# A nanobody against an Asgard zinc-ribbon protein

The target is a PF0610-like rubredoxin-like zinc beta-ribbon domain-containing protein from the Asgard archaea.

Target sequence, possibly one domain of the protein: MSDLEEEKTWETRKERLINLLINKGAVIDLRTSLREMEYSNKKTLIHDIKSIAMTLKNKGITLTVYPPRCIACGFIFQQTIQSLKIPSKCPKCREQRIEWPSITIKKRKQK

Starting nanobody: DVQLQASGGGSVQAGGSLRLSCVASQNVSSFFSTGWYRQVPGSQRERVALIINGLTFYAGSVEGRFTISRDNAKNSIYLQMNNLKPEDSAVYYCRALSYGVYWGQGTQVTVSS

This is the structural model for those sequences.
Amino acid sequence: MSDLEEEKTWETRKERLINLLINKGAVIDLRTSLREMEYSNKKTLIHDIKSIAMTLKNKGITLTVYPPRCIACGFIFQQTIQSLKIPSKCPKCREQRIEWPSITIKKRKQK
Amino acid sequence: DVQLQASGGGSVQAGGSLRLSCVASQNVSSFFSTGWYRQVPGSQRERVALIINGLTFYAGSVEGRFTISRDNAKNSIYLQMNNLKPEDSAVYYCRALSYGVYWGQGTQVTVSS
């Protein structure tokens, strides 16, 4: 697989994610994004989100993480953008029913 | 579908300026992103500049020299190219991202030393 093919593919997906975050102020659900943006794996999606976070930070825009949560027991996987991951198992109850993280932008002050 | 018409290319001496225009058949404010790409024969098409909801992004090689802008009333996207270098010689394409990816026809920019 050539780096150029990956570059073209990630370019379009990153543009769509940035547009969703900025134009609509939407909460980006990582599970939905993996499926609908046709990512091949979680690592690539997480890499793109961290890249987008850096790009937007340079423009004065900060992203917020809604952390993963165990659906069985309610355990919260506290995370930042830098520590973003999609856990497979709860450390408290050991169930594999994990609600994936979501991201959104902090609202800008409007004057 | 979406049609894009690029214009404004030409020949210019190094250090000169050109302004590229791209007219869209639809309201440019409805696109997810718009931008300019360029291609030298034998090379892959490269991104030069993008607009995503008012945010602008540039390739490092053109930052500070090129400015992308949008005029919603004229359904147009512009690329102002200042302090042109021979390395900027290429065919320039405007591009829109909506539900699909749409390309304009190329416009040739030739910078002579």

Numbering runs sequentially along each chain and follows no antibody scheme. The site is mostly helical. One stretch of the target presents the polar Glu11, Thr12, Glu15, Arg16, Asn19 and Asn23 alongside Ile18 and Ile22, while another contributes Thr55, Lys59 and Ile61.

All structures and effects on binding here come from computational prediction and are best read as plausible estimates, since none has been measured. Each variant is made from, and compared with, the best design so far, called the incumbent.

## 1. S33G

With S33G in CDR1, the variant ranks far worse. The binder's Ser33 hydrogen-bonds to target Glu15, and with glycine there the nanobody cannot be placed reliably. Glycine removes the hydroxyl and loosens the backbone, either of which could explain the loss.

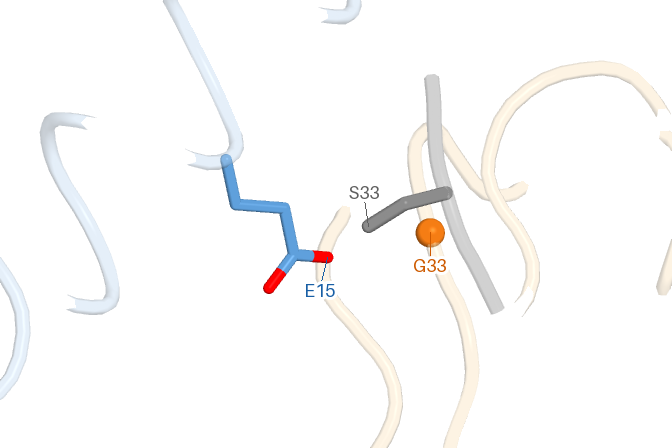
S33G beside target Glu15, with the old side chain gray, the new orange and target residues blue. These views use one predicted model apiece and draw its polar contacts as dashes; the text follows the consensus of the predictions, so the two can differ.

## 2. N53K

N53K, in CDR2, is predicted to bind more tightly and becomes the incumbent. The binder's Asn53 rests against target Ile22 and Asn23, hydrogen-bonding to the latter, whereas lysine keeps only the Ile22 contact. Its long aliphatic stem may suit that nonpolar neighbour, but the contacts alone do not explain the gain.

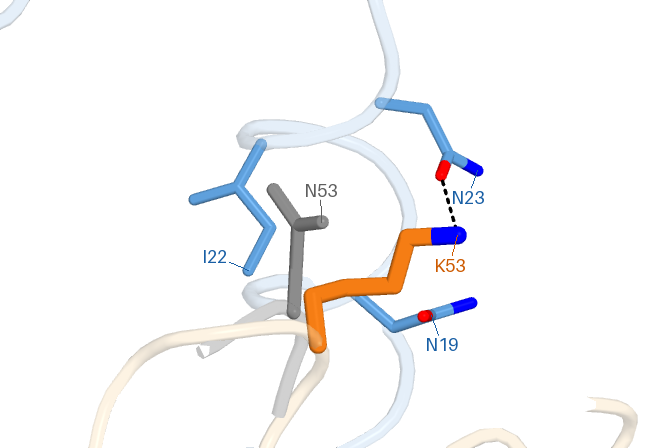
N53K with target Asn19, Ile22 and Asn23.

## 3. S98T

The CDR3 edit S98T leaves predicted binding about the same and is not kept. The backbone of binder Ser98 hydrogen-bonds to target Arg16, while threonine only grazes that residue. This particular bond seems to count for little.

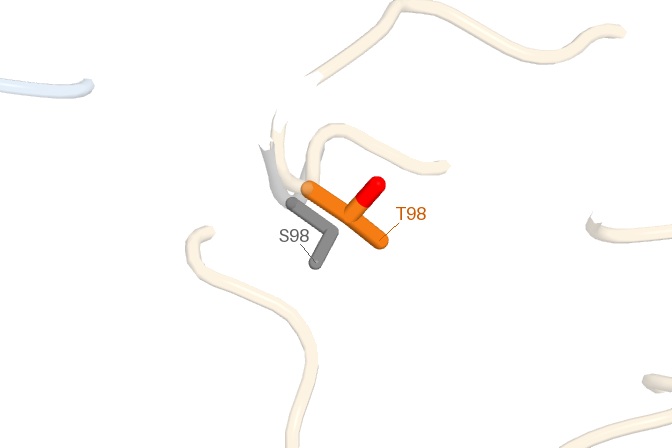
S98T, with no target residue near enough to draw.

## 4. F32Y and S98T

Pairing F32Y in CDR1 with S98T comes out roughly level, so the incumbent stays. The binder's Tyr32 lies against target Asn19 as phenylalanine does, and its added hydroxyl finds no steady partner on the target. Binder Thr98 here retains the backbone bond to target Arg16, so threonine does not preclude it.

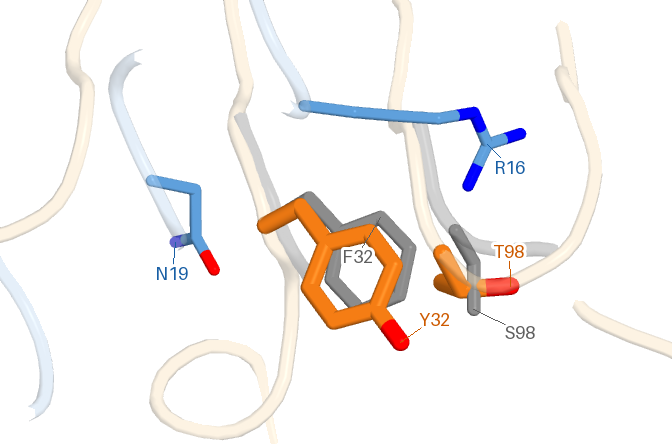
F32Y and S98T with target Arg16 and Asn19.

## 5. L50V and L55S

The CDR2 edits L50V and L55S come out far behind in the prediction. In the incumbent, Leu50 touches target Glu15, and Leu55 covers target Ile22 and Ile61. The variant has no dependable binding mode. Valine shortens one side chain and serine would offer a hydroxyl to a nonpolar patch, so lost packing at either position is a plausible cause.

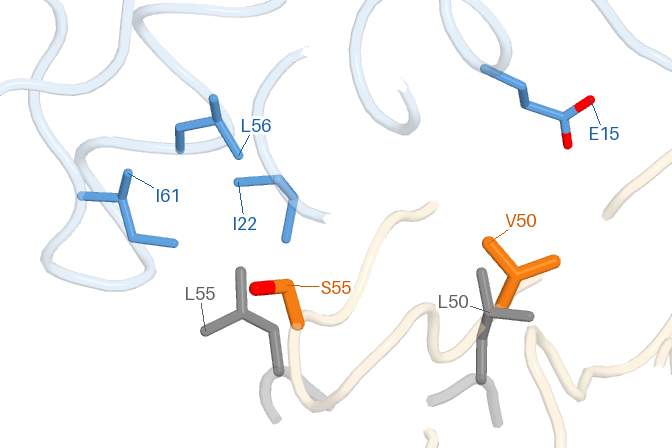
L50V and L55S with target Glu15, Ile22, Leu56 and Ile61.

## 6. F32Y and Y99R

F32Y together with Y99R in CDR3 ranks better, and both edits are carried forward. The binder's Tyr32 now lies against target Arg16 as well as Asn19, and gains a backbone hydrogen bond to Asn19. Binder Arg99 keeps the backbone bond that tyrosine makes to target Arg16. Elsewhere in the nanobody, Ser33 and Lys53 settle against target Glu15 and Asn19 respectively, while Arg95 loses its hydrogen bond to target Thr12.

F32Y brings no gain in variant 4, which points to Y99R or the combination, although neither edit is tested alone.

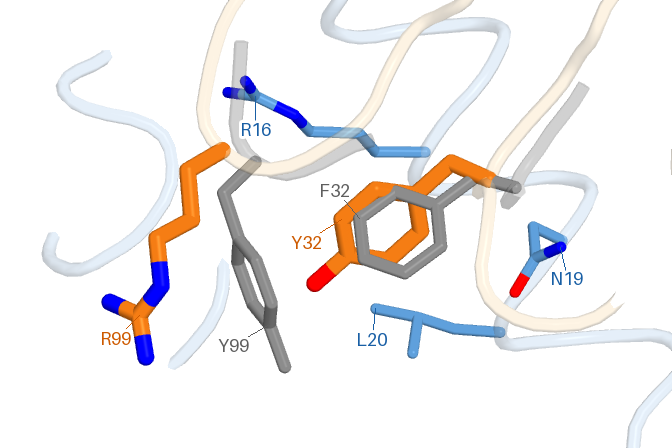
F32Y and Y99R with target Arg16, Asn19 and Leu20.

## 7. V28I and T34A

With V28I and T34A in CDR1, predicted binding is stronger, and this variant takes over as incumbent. Neither position touches the target steadily, before or after. The visible change is at binder Lys53, which trades its packing against target Asn19 for a hydrogen bond. The edits may adjust how the loops sit, but no direct contact accounts for the result.

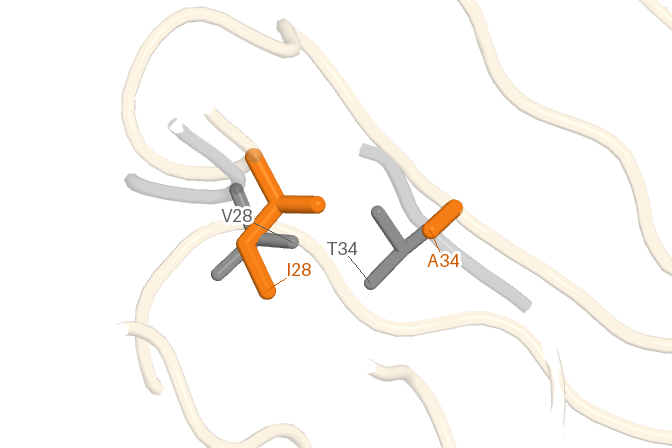
V28I and T34A, with no target residue close enough to show.

## 8. I52H and L97Q

The variant carrying I52H in CDR2 and L97Q in CDR3 is far inferior by the score. The incumbent's Ile52 fits against target Glu15, Ile18 and Asn19, and its Leu97 against target Thr12, Glu15 and Arg16. No convincing complex emerges after the edits. Even charged residues offer methylene groups to pack against, and the polar replacements probably cover these less well.

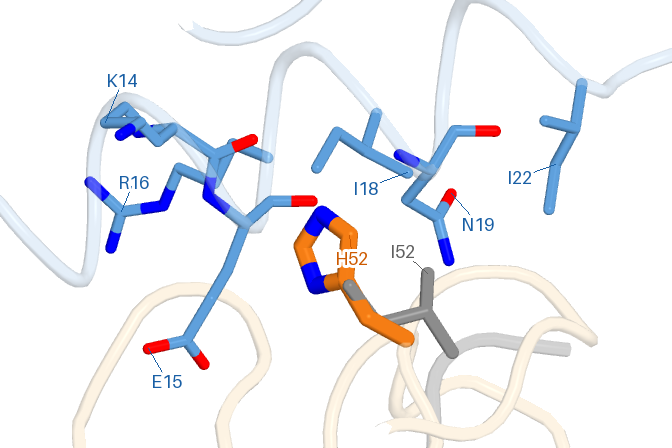
I52H, overlaid on the incumbent's pose, near target Glu15, Ile18 and Asn19.

## 9. S33R and L50R

Introducing S33R and L50R makes predicted binding far weaker. Binder Ser33 and Leu50 both contact target Glu15, and the variant's placement becomes uncertain. Arginine complements glutamate in charge, but two such long side chains probably cannot fit around a residue already so closely surrounded.

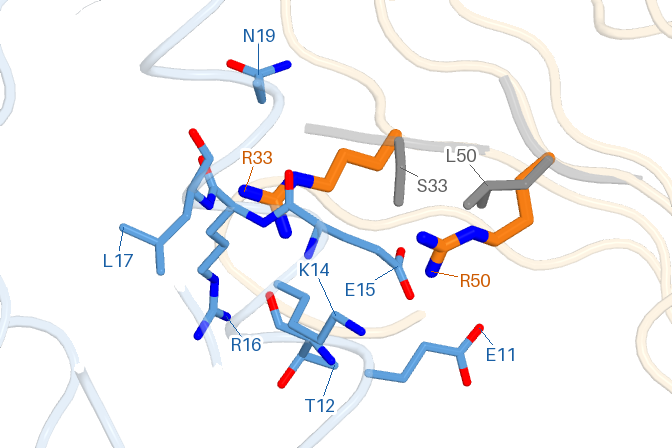
S33R and L50R, overlaid on the incumbent's pose, near target Glu11, Glu15 and Arg16.

## 10. S33K and K53H

S33K with K53H ranks far worse. The edits remove the binder's Ser33 hydroxyl, which bonds to target Glu15, and its Lys53, which by now hydrogen-bonds to target Asn19 and Asn23 while leaning on Ile22. No trustworthy arrangement replaces these contacts. Crowding at binder position 33 or the shorter reach of histidine could be responsible.

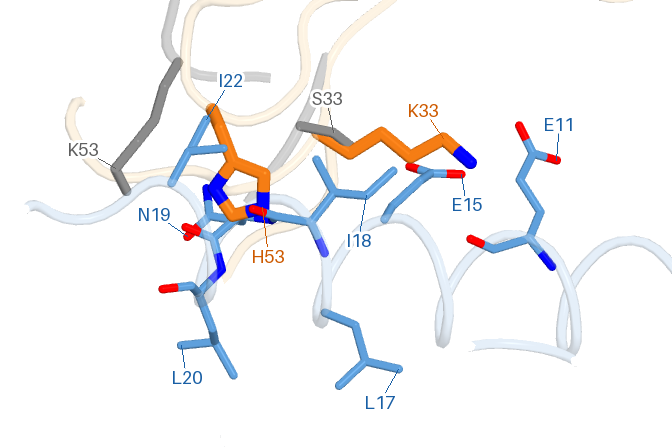
S33K and K53H, overlaid on the incumbent's pose, near target Glu15, Asn19 and Ile22.

## 11. S33Q and F57D

Combining S33Q with F57D in CDR2 puts the variant far behind in the prediction, with no settled position on the target. The binder's Phe57 lies against target Thr55 and Lys59. Aspartate could in principle pair with that lysine, but it gives up the ring's broad surface. Glutamine, meanwhile, may be too long to reproduce serine's bond to target Glu15.

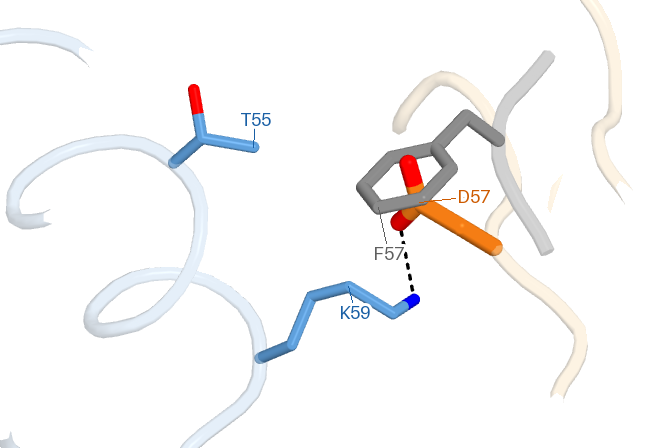
F57D with target Thr55 and Lys59.

## 12. L50G and F57D

L50G plus F57D is predicted to bind far more weakly. The edits strip away the leucine next to target Glu15 and the ring next to target Thr55 and Lys59, and the interface is no longer well defined. Keeping binder Ser33 is evidently not enough when both packing side chains go, although their separate shares are unknown.

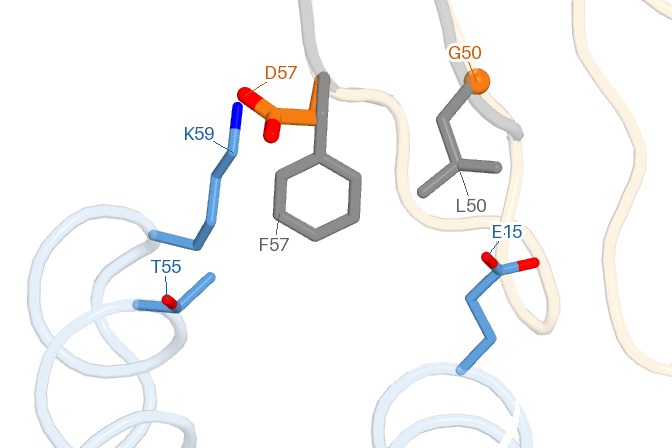
L50G and F57D, overlaid on the incumbent's pose, near target Glu15, Thr55 and Lys59.

## 13. S33R

On its own, S33R ranks far worse. Serine's close, hydrogen-bonded fit against target Glu15 gives way to an unreliable complex, so this edit suffices for a loss like that of variant 9. Since glycine also fares badly, binder position 33 appears to need both small size and a hydrogen-bonding group.

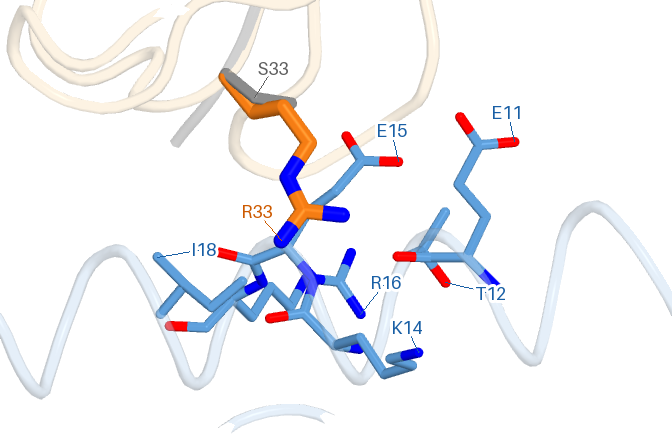
S33R, overlaid on the incumbent's pose, near target Thr12, Glu15 and Arg16.

## 14. L50V and S98N

L50V with S98N is inferior by the score and is set aside. The binder's Val50 scarcely reaches target Glu15, while Asn98 forms a backbone bond to target Arg16, which the incumbent's Ser98 only brushes.

Other hydrogen bonds shift too. Binder Tyr32 and Arg95 gain bonds to target Arg16 and Thr12 respectively, but target Asn19 loses its bonds from binder Tyr32 and Lys53, and target Glu11 its bond from framework Tyr37. Looser packing or this rearrangement may explain the decline. Because the complex survives with valine, L55S probably contributes to the larger loss in variant 5, though the backgrounds differ.

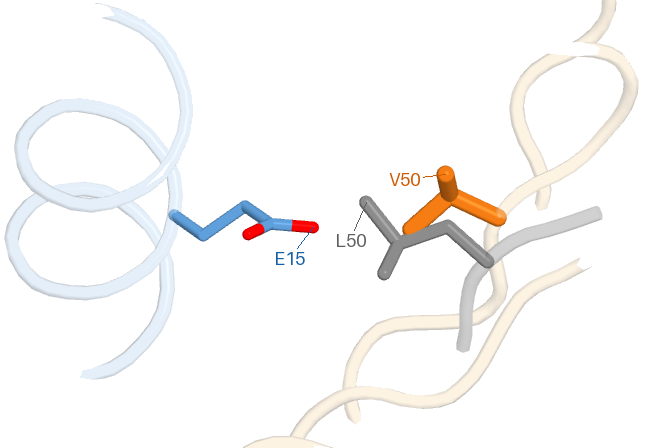
L50V with target Glu15.

## 15. Y32T and S33K

Predicted binding is far weaker with the adjacent edits Y32T and S33K, and no clear docking geometry remains. Threonine is unlikely to span target Arg16 and Asn19 as the binder's Tyr32 does. The loss of serine beside target Glu15 could be enough by itself, however, so the ring's value stays uncertain.

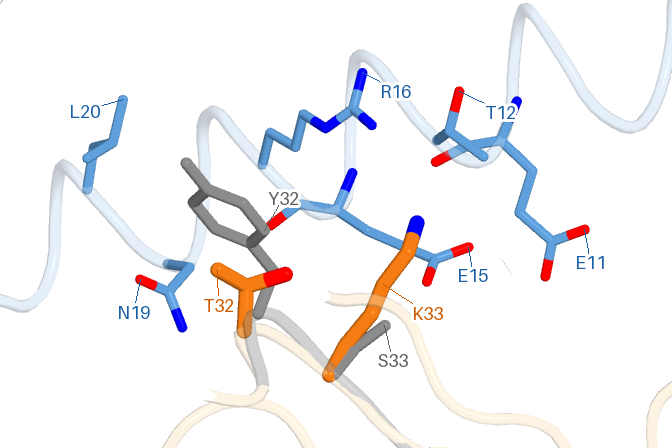
Y32T and S33K, overlaid on the incumbent's pose, near target Glu15, Arg16 and Asn19.

## 16. S33G and L55I

S33G and L55I together come out far behind, leaving the nanobody without a credible placement. Isoleucine preserves the nonpolar character that binder Leu55 presents to target Ile22 and Ile61, though it branches differently. Glycine removes the hydroxyl that bonds to target Glu15 and is damaging alone in variant 1, so little can be concluded about L55I.

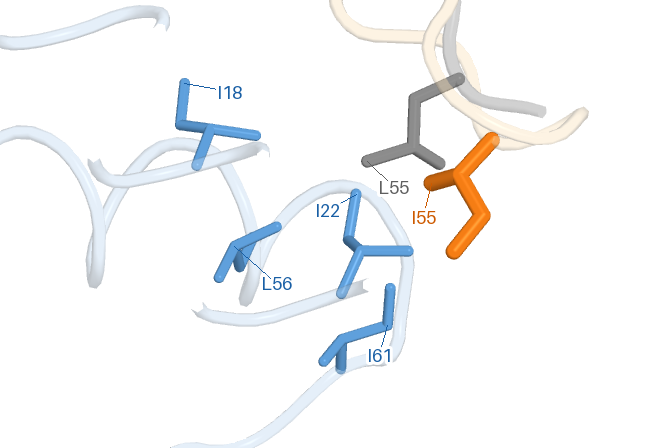
L55I with target Ile18, Ile22, Leu56 and Ile61.

## 17. R95H and R99Q

The CDR3 pair R95H and R99Q ranks far worse, and its contacts cannot be assigned with confidence. The incumbent's Arg95 forms a salt bridge with target Glu15, which the shorter, mostly neutral histidine is unlikely to maintain. Binder Arg99 bonds to target Arg16 through its backbone, as glutamine also could. Chemistry thus casts more suspicion on R95H, but the edits are not separated.

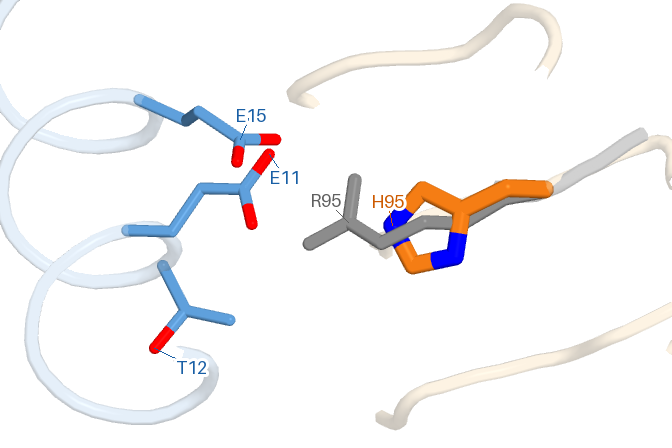
R95H, overlaid on the incumbent's pose, near target Glu11, Thr12 and Glu15.

## The final design and what the target favors

Variant 7 is the best overall, carrying V28I, F32Y, T34A, N53K and Y99R. It ranks far better than the starting nanobody, and its interface is predicted with moderate confidence.

Final sequence: DVQLQASGGGSVQAGGSLRLSCVASQNISSFYSAGWYRQVPGSQRERVALIIKGLTFYAGSVEGRFTISRDNAKNSIYLQMNNLKPEDSAVYYCRALSRGVYWGQGTQVTVSS

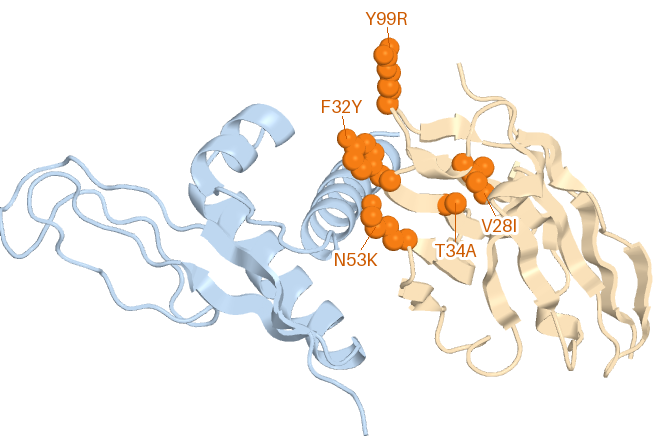
The final complex, with the target pale blue, the binder pale orange and side chains that differ from the start as orange spheres.

The predictions favor a binder that closely surrounds target Glu15, with a small hydrogen-bonding serine at position 33, a salt-bridging arginine at 95, and aliphatic side chains at 50, 52 and 97. The evidence is firmest for Ser33, since the others change only in paired edits.

Around this centre, the favored binder sets Leu55 against target Ile22 and Ile61, and Phe57 against target Thr55 and Lys59. Its aromatic Tyr32 and long, polar-tipped Lys53 meet target Asn19, while framework Tyr37 and Arg47 engage target Glu11. Binder Arg99 reaches target Arg16 through the backbone, and position 98 accepts serine or threonine.

The predictions argue against glycine or long side chains at binder position 33, and against combinations that shrink the packing residues or make them polar. Adding positive charge at positions 33 and 50 brings no predicted benefit, as a close fit around target Glu15 appears to matter more.